User: A glutamate near the end of a helix stands out in this site on bacterial 6-carboxy-5,6,7,8-tetrahydropterin synthase, with more acidic residues close by. How does the starting nanobody meet it?

Target: MKLAKTYNFDAAHKLPDHESVHGHSYEVEIMLESHESGDYVVPMDEMDEVVKAAIAQVNNIYLNSIMKMPTMENIARWFWRELEDLPLVQITILRPSLKMRCIYDGKEKAPQ

Starting nanobody: EVQLVESGGGLVQAGGSLRLSCVASGIIVSKSGLAWYRQPPGNERDWVATIIGDTTAYADSVKGRFTVSRDNAKNTLYLQMNSLEPEDTATYYCWDYQSRIWGQGTLVTVSS

A model of the two together, with the target as the first chain:
Amino acid sequence: MKLAKTYNFDAAHKLPDHESVHGHSYEVEIMLESHESGDYVVPMDEMDEVVKAAIAQVNNIYLNSIMKMPTMENIARWFWRELEDLPLVQITILRPSLKMRCIYDGKEKAPQ
Amino acid sequence: EVQLVESGGGLVQAGGSLRLSCVASGIIVSKSGLAWYRQPPGNERDWVATIIGDTTAYADSVKGRFTVSRDNAKNTLYLQMNSLEPEDTATYYCWDYQSRIWGQGTLVTVSS
């Protein structure tokens, strides 16, 4: 059984191709999975409090203060690392203004 | 083999403080998503607090009074409980999200 929920946050960043700081609205979808027969994958109040506490670390902040290159890919990696010990199977980062999504399942080679 | 062993429970007066410990083996606490749950007498287990990555989250009933933390050198999860109320009377359990293993529990009794 898979359960997914989408959360919103706003953050600012500066990328090398741009001289100024930009603010954006983001969506993050958290997808969990359980193969157990039970009433919940994770109870909703618990999931919400855990995920909202992780989001509070990035919401309304300058992302360059916590990651060197705050691309959608690296924001997705940050959420994965933060939440990977939940029964997590996927992170999706969406920028609604771009209609662009980054889908990350934790499966990649480490950078060399 | 994952094992979780809770300790530090006991009898305390309302307004008092206790620190619970959960000593882990078979997992590395610093790399694990862990939670505290409690089971009041005659009731179901309720979520109390979670620590995962750099994220801590709390049930509304304990926010501002309880603090979850880790000691990586001792491979131990802690729950610091302050301003205890009679409604905090329960058996407290630690939980590992990945292994889905419970500890045996430690009884906390808060007297009026």

Advisor: All structures and outcomes here are computed, not measured, with each effect read from a comparison of predicted interfaces. That glutamate, the target's Glu82, hydrogen-bonds with Thr55 and the backbone of Asp54 in the binder's CDR2 loop. Nearby, binder Ile52 rests against target Leu83, Asp85 and Leu86. From CDR3, Tyr97 reaches target Glu46 and Leu86, while framework residues meet target Glu46 and Glu49.

User: What comes of giving the binder arginine in place of both Ser32 and Gln98?

Advisor: The variant scores far above the start and becomes the incumbent, the design that further mutations build on. Gln98 hydrogen-bonds to the target backbone from Glu84 to Leu86, whereas Arg98 forms a salt bridge with target Asp85, which binder Tyr97 now also contacts. Positive charge plausibly suits this acidic loop. Position 32 only grazes it either way.

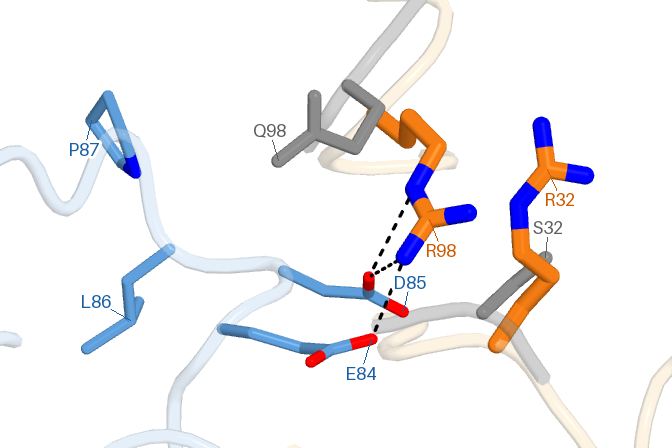
Arginine in place of Ser32 and Gln98 near target Glu84, Asp85 and Leu86, with old side chains gray, new ones orange and target residues blue. Each close-up shows one of several predicted models, with close polar atoms joined by dashes; only those that persist from model to model count as bonds in the text.

User: And serine in place of both Thr55 and Tyr97?

Advisor: That is computed to be strongly unfavorable, and no reliable pose emerges. Thr55 lies against target Ala53 and Ala54, and Tyr97 against target Asp85 and Leu86. Serine keeps a hydroxyl but probably offers too little packing surface.

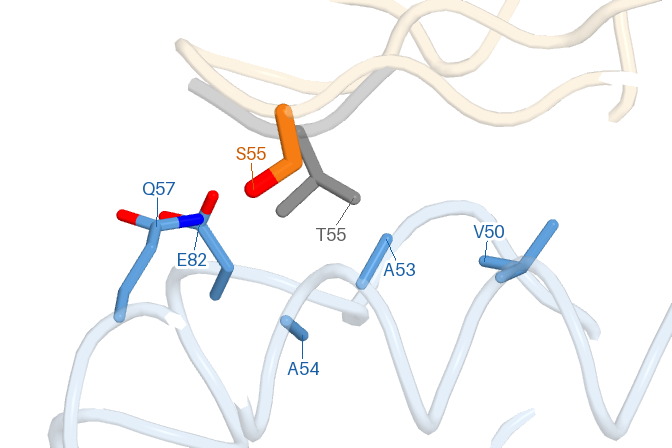
Serine in place of Thr55, overlaid on the earlier pose near target Ala53, Ala54, Gln57 and Glu82.

User: What about methionine in place of Ile52 and tryptophan in place of Thr55?

Advisor: This pair scores far below the incumbent. The binder cannot be placed with confidence, but tryptophan may be too large for threonine's spot against the target helix.

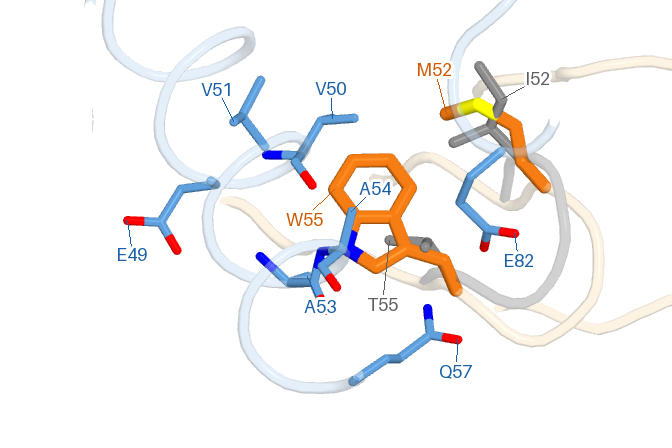
Methionine in place of Ile52 and tryptophan in place of Thr55, overlaid on the earlier pose near target Val50, Ala54 and Glu82.

User: Alanine in place of Ile52, with phenylalanine in place of Tyr97?

Advisor: The result is far below the incumbent, with no dependable pose. Alanine removes most of the side chain that meets the target's Leu83 and Leu86, and phenylalanine lacks the hydroxyl that bonds to its Glu46. Either loss could matter.

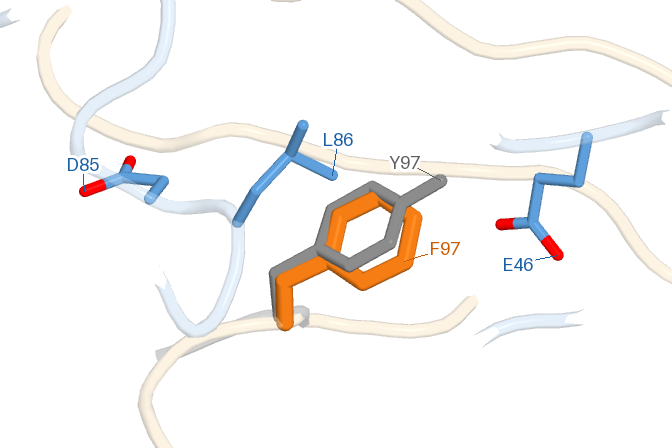
Phenylalanine in place of Tyr97, overlaid on the earlier pose near target Glu46, Asp85 and Leu86.

User: How about glutamine in place of Gly33 and leucine in place of Ile52?

Advisor: Together they are computed to be highly unfavorable, leaving the pose uncertain. The backbone of Gly33, in CDR1, hydrogen-bonds to target Asp85. A side chain might obstruct that approach, and leucine's different branching might disturb the packing next to it.

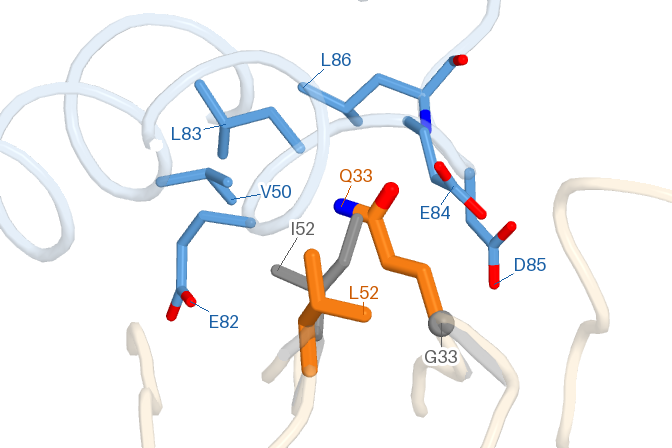
Glutamine in place of Gly33 and leucine in place of Ile52, overlaid on the earlier pose near target Leu83, Asp85 and Leu86.

User: Serine in place of Arg32, with methionine in place of Ile52?

Advisor: This scores about level with the incumbent, which stays. Methionine covers the same target residues as isoleucine, and position 32 still just brushes target Asp85. Unless the mutations offset each other, this suggests that Arg98 drives the first gain and that tryptophan is the trouble in the earlier methionine variant.

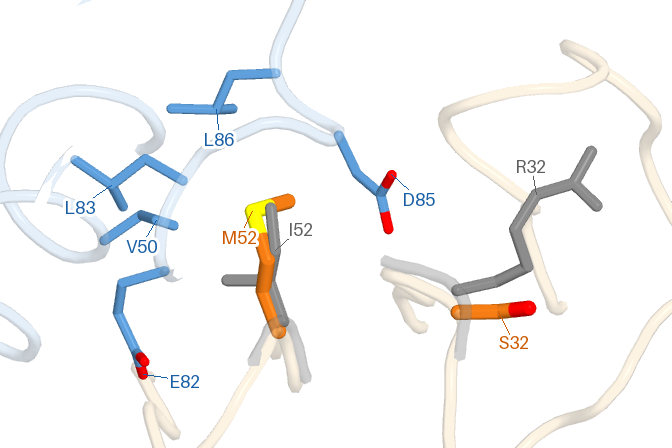
Serine in place of Arg32 and methionine in place of Ile52, with target Leu83, Asp85 and Leu86.

User: What of threonine in place of Asp54 and isoleucine in place of Thr56?

Advisor: The variant scores above the incumbent, so both mutations carry forward. Asp54 holds a negative charge near target Glu82. Thr54 removes that likely repulsion, keeps the backbone hydrogen bond and adds side-chain bonds to target Gln57 and Glu82. Position 56 hardly meets target Ala53 in either form, though its contribution is not separated out.

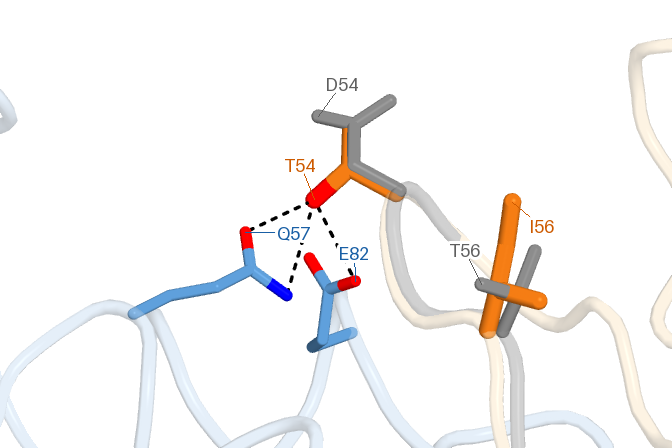
Threonine in place of Asp54 and isoleucine in place of Thr56, with target Gln57 and Glu82.

User: Tyrosine in place of Thr55, and asparagine in place of Ala57?

Advisor: These are computed to be very unfavorable, with no trustworthy placement. Both original residues are small and sit against the target helix, Ala57 on its Glu49 and Val50, so crowding is a reasonable guess.

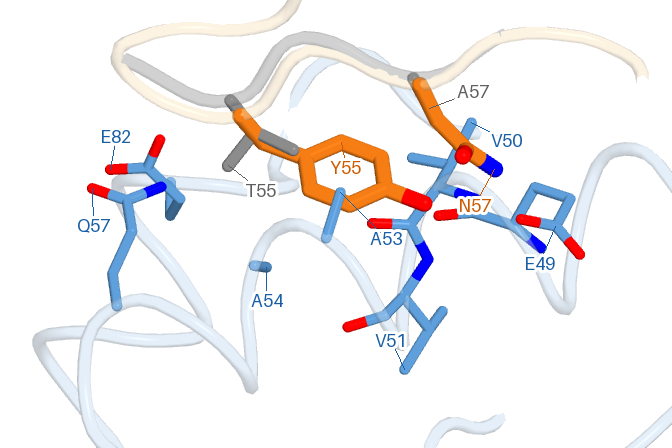
Tyrosine in place of Thr55 and asparagine in place of Ala57, overlaid on the earlier pose near target Glu49, Val50 and Gln57.

User: What happens with valine in place of Ile52 and threonine in place of Tyr97?

Advisor: The design scores far below the incumbent. Val52 only skims the target's Leu83, Asp85 and Leu86. Thr97 bonds to the backbone of target Asp85 but loses tyrosine's packing and its bond to target Glu46. Both side chains seem too short, and new contacts from binder Trp47, Thr50 and Thr55 do not compensate.

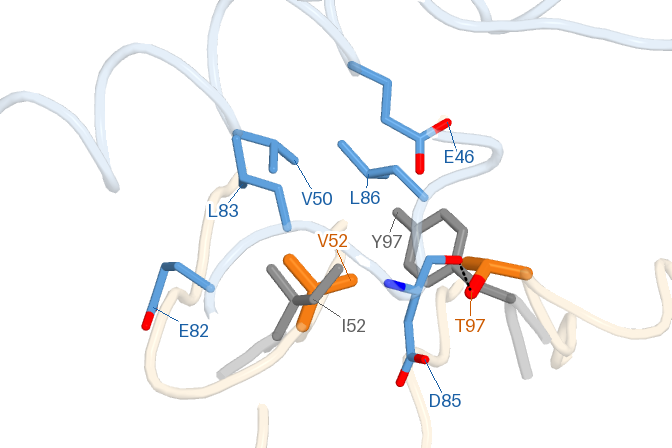
Valine in place of Ile52 and threonine in place of Tyr97, with target Glu46, Leu83, Asp85 and Leu86.

User: Glycine in place of Ile28, with asparagine in place of Gly53?

Advisor: This is computed to be favorable and becomes the incumbent. Where Gly53 scarcely reaches target Glu82, Asn53 lies against it and hydrogen-bonds to the backbone of target Arg81, a natural role for an amide. Binder Arg98 adds a salt bridge to target Glu84, and in the binder Thr55 gains packing while Ile52 and Tyr97 lose some. Position 28 makes no steady contact, so contacts cannot explain any part it plays.

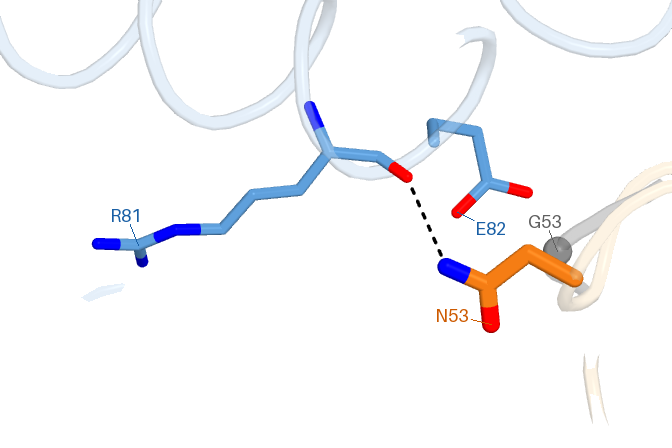
Asparagine in place of Gly53, with target Arg81 and Glu82.

User: And tyrosine in place of Thr54, with aspartate in place of Tyr58?

Advisor: That scores below the incumbent. Tyr54 keeps the backbone bond to target Glu82 but loses threonine's side-chain bonds, and binder Thr55 no longer packs against that glutamate. Asp58 has only marginal contact with target Glu49, though another negative charge there may not help.

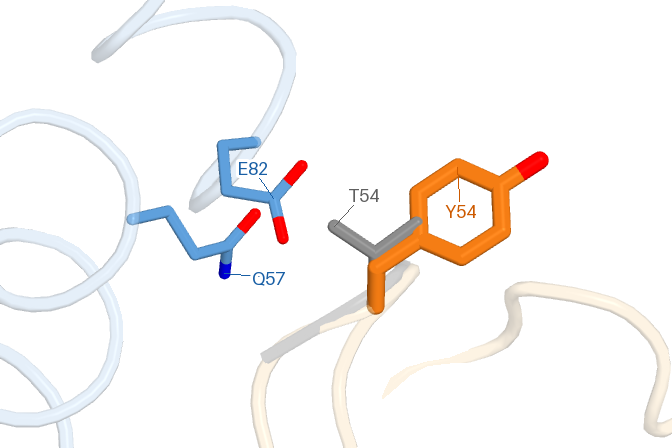
Tyrosine in place of Thr54, with target Gln57 and Glu82.

User: Lysine in place of Thr55, and asparagine in place of Tyr97?

Advisor: The combination is computed to be strongly unfavorable and yields no reliable pose. Despite the acidic surroundings, lysine probably cannot reproduce threonine's compact hydrogen bonding, and asparagine lacks tyrosine's reach and ring.

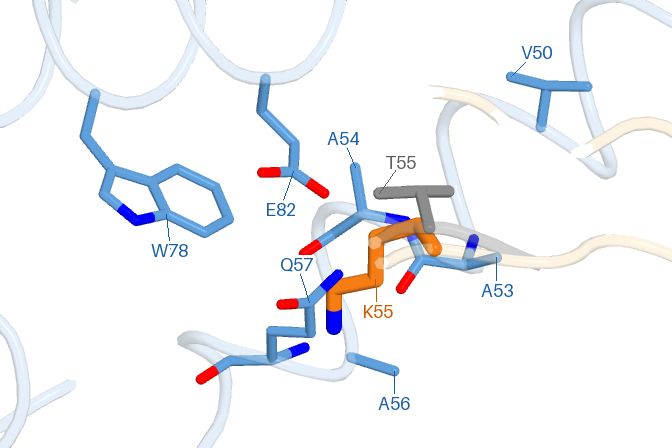
Lysine in place of Thr55, overlaid on the earlier pose near target Ala54, Gln57, Trp78 and Glu82.

User: How do histidine in place of Thr54 and tyrosine in place of Thr55 fare?

Advisor: They score far below the incumbent, and the binder docks differently. Both positions leave target Gln57 and Glu82. His54 instead bonds to target Glu46 and Glu49, and Tyr55 to the target backbone at Ser37, Asp39 and Tyr40. The rings may not fit the original site, and new contacts need not mean a better interface.

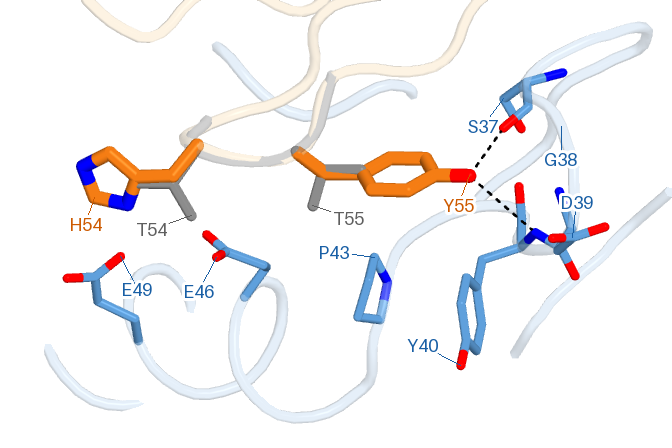
Histidine in place of Thr54 and tyrosine in place of Thr55, with the old binder overlaid on the new pose near target Ser37, Tyr40, Glu46 and Glu49.

User: Alanine in place of Gly33, with isoleucine in place of Thr54?

Advisor: This variant falls far below the incumbent, its placement unresolved. Isoleucine is branched like threonine but has no hydroxyl for target Gln57 and Glu82. Even a methyl at binder position 33 might also hinder the approach to target Asp85.

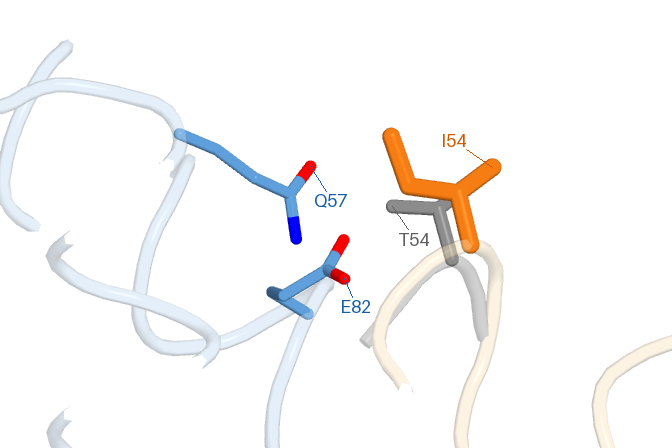
Isoleucine in place of Thr54, overlaid on the earlier pose near target Gln57 and Glu82.

User: Valine in place of Gly33, and threonine in place of Tyr97?

Advisor: The pair is computed to be highly unfavorable, without a credible pose. It adds bulk where the binder backbone meets target Asp85 and removes the ring spanning target Glu46 and Leu86. Either could be responsible.

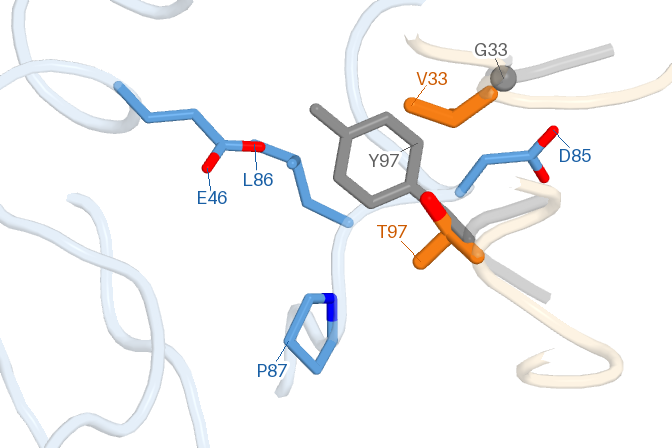
Valine in place of Gly33 and threonine in place of Tyr97, overlaid on the earlier pose near target Glu46, Asp85 and Leu86.

User: What about valine in place of Thr50 and phenylalanine in place of Ile52?

Advisor: It scores below the incumbent. Binder position 50 still meets the target's Val50, Phe52 touches more of the target than isoleucine does, and binder Arg100 gains a salt bridge to target Glu36. However, binder Asn53 loses its bond to target Arg81, and Thr55 and Tyr97 lose packing on target Glu82 and Leu86, respectively. The larger ring may displace its neighbors.

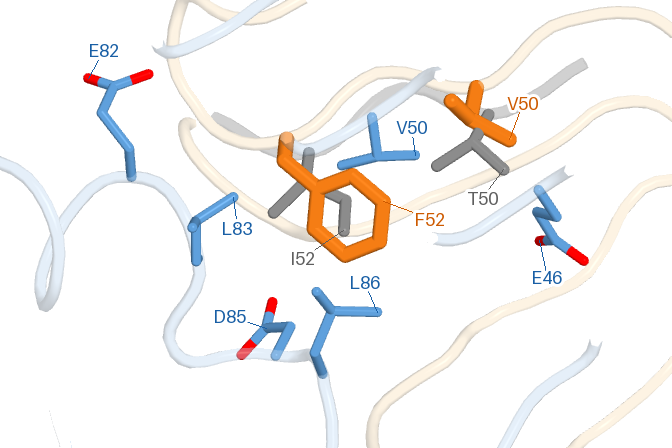
Valine in place of Thr50 and phenylalanine in place of Ile52, with target Val50, Asp85 and Leu86.

User: Tyrosine in place of Arg32, with methionine in place of Ala57?

Advisor: This is computed to be very unfavorable, and the pose is indeterminate. Methionine may overfill alanine's space against target Glu49 and Val50, though harm from Tyr32 cannot be excluded.

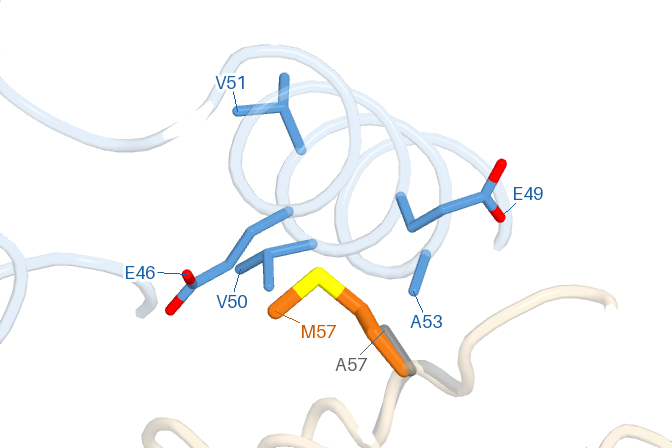
Methionine in place of Ala57, overlaid on the earlier pose near target Glu49, Val50 and Ala53.

User: Which design comes out best, and what does this target want?

Advisor: The best is the incumbent: EVQLVESGGGLVQAGGSLRLSCVASGIGVSKRGLAWYRQPPGNERDWVATIINTTIAYADSVKGRFTVSRDNAKNTLYLQMNSLEPEDTATYYCWDYRSRIWGQGTLVTVSS

It carries Gly28, Arg32, Asn53, Thr54, Ile56 and Arg98, and scores far above the start with a confidently predicted interface.

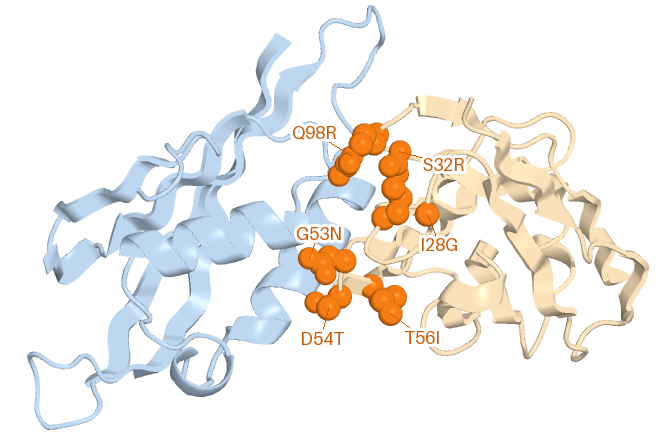
The whole final complex, with the target pale blue, the binder pale orange and side chains that differ from the start as orange spheres.

The predictions favor compact, neutral hydrogen-bonding residues in CDR2, with Asn53, Thr54 and Thr55 gathered around the target's Gln57, Arg81 and Glu82. They favor Arg98 and Gly33 facing the target's acidic loop at Glu84 and Asp85, Tyr97 spanning its Glu46 and Leu86, and a medium-sized hydrophobic residue, isoleucine or perhaps methionine, at binder position 52. The binder's Tyr37, Trp47 and Lys63 cover target Glu46 and Glu49, but no variant tests them.

Because the mutations come in pairs, the warnings are inferences. On the binder, the predictions argue against negative charge or bulk at 54, large side chains at 55 or 57, any side chain at 33, shrinking 52 and replacing Tyr97.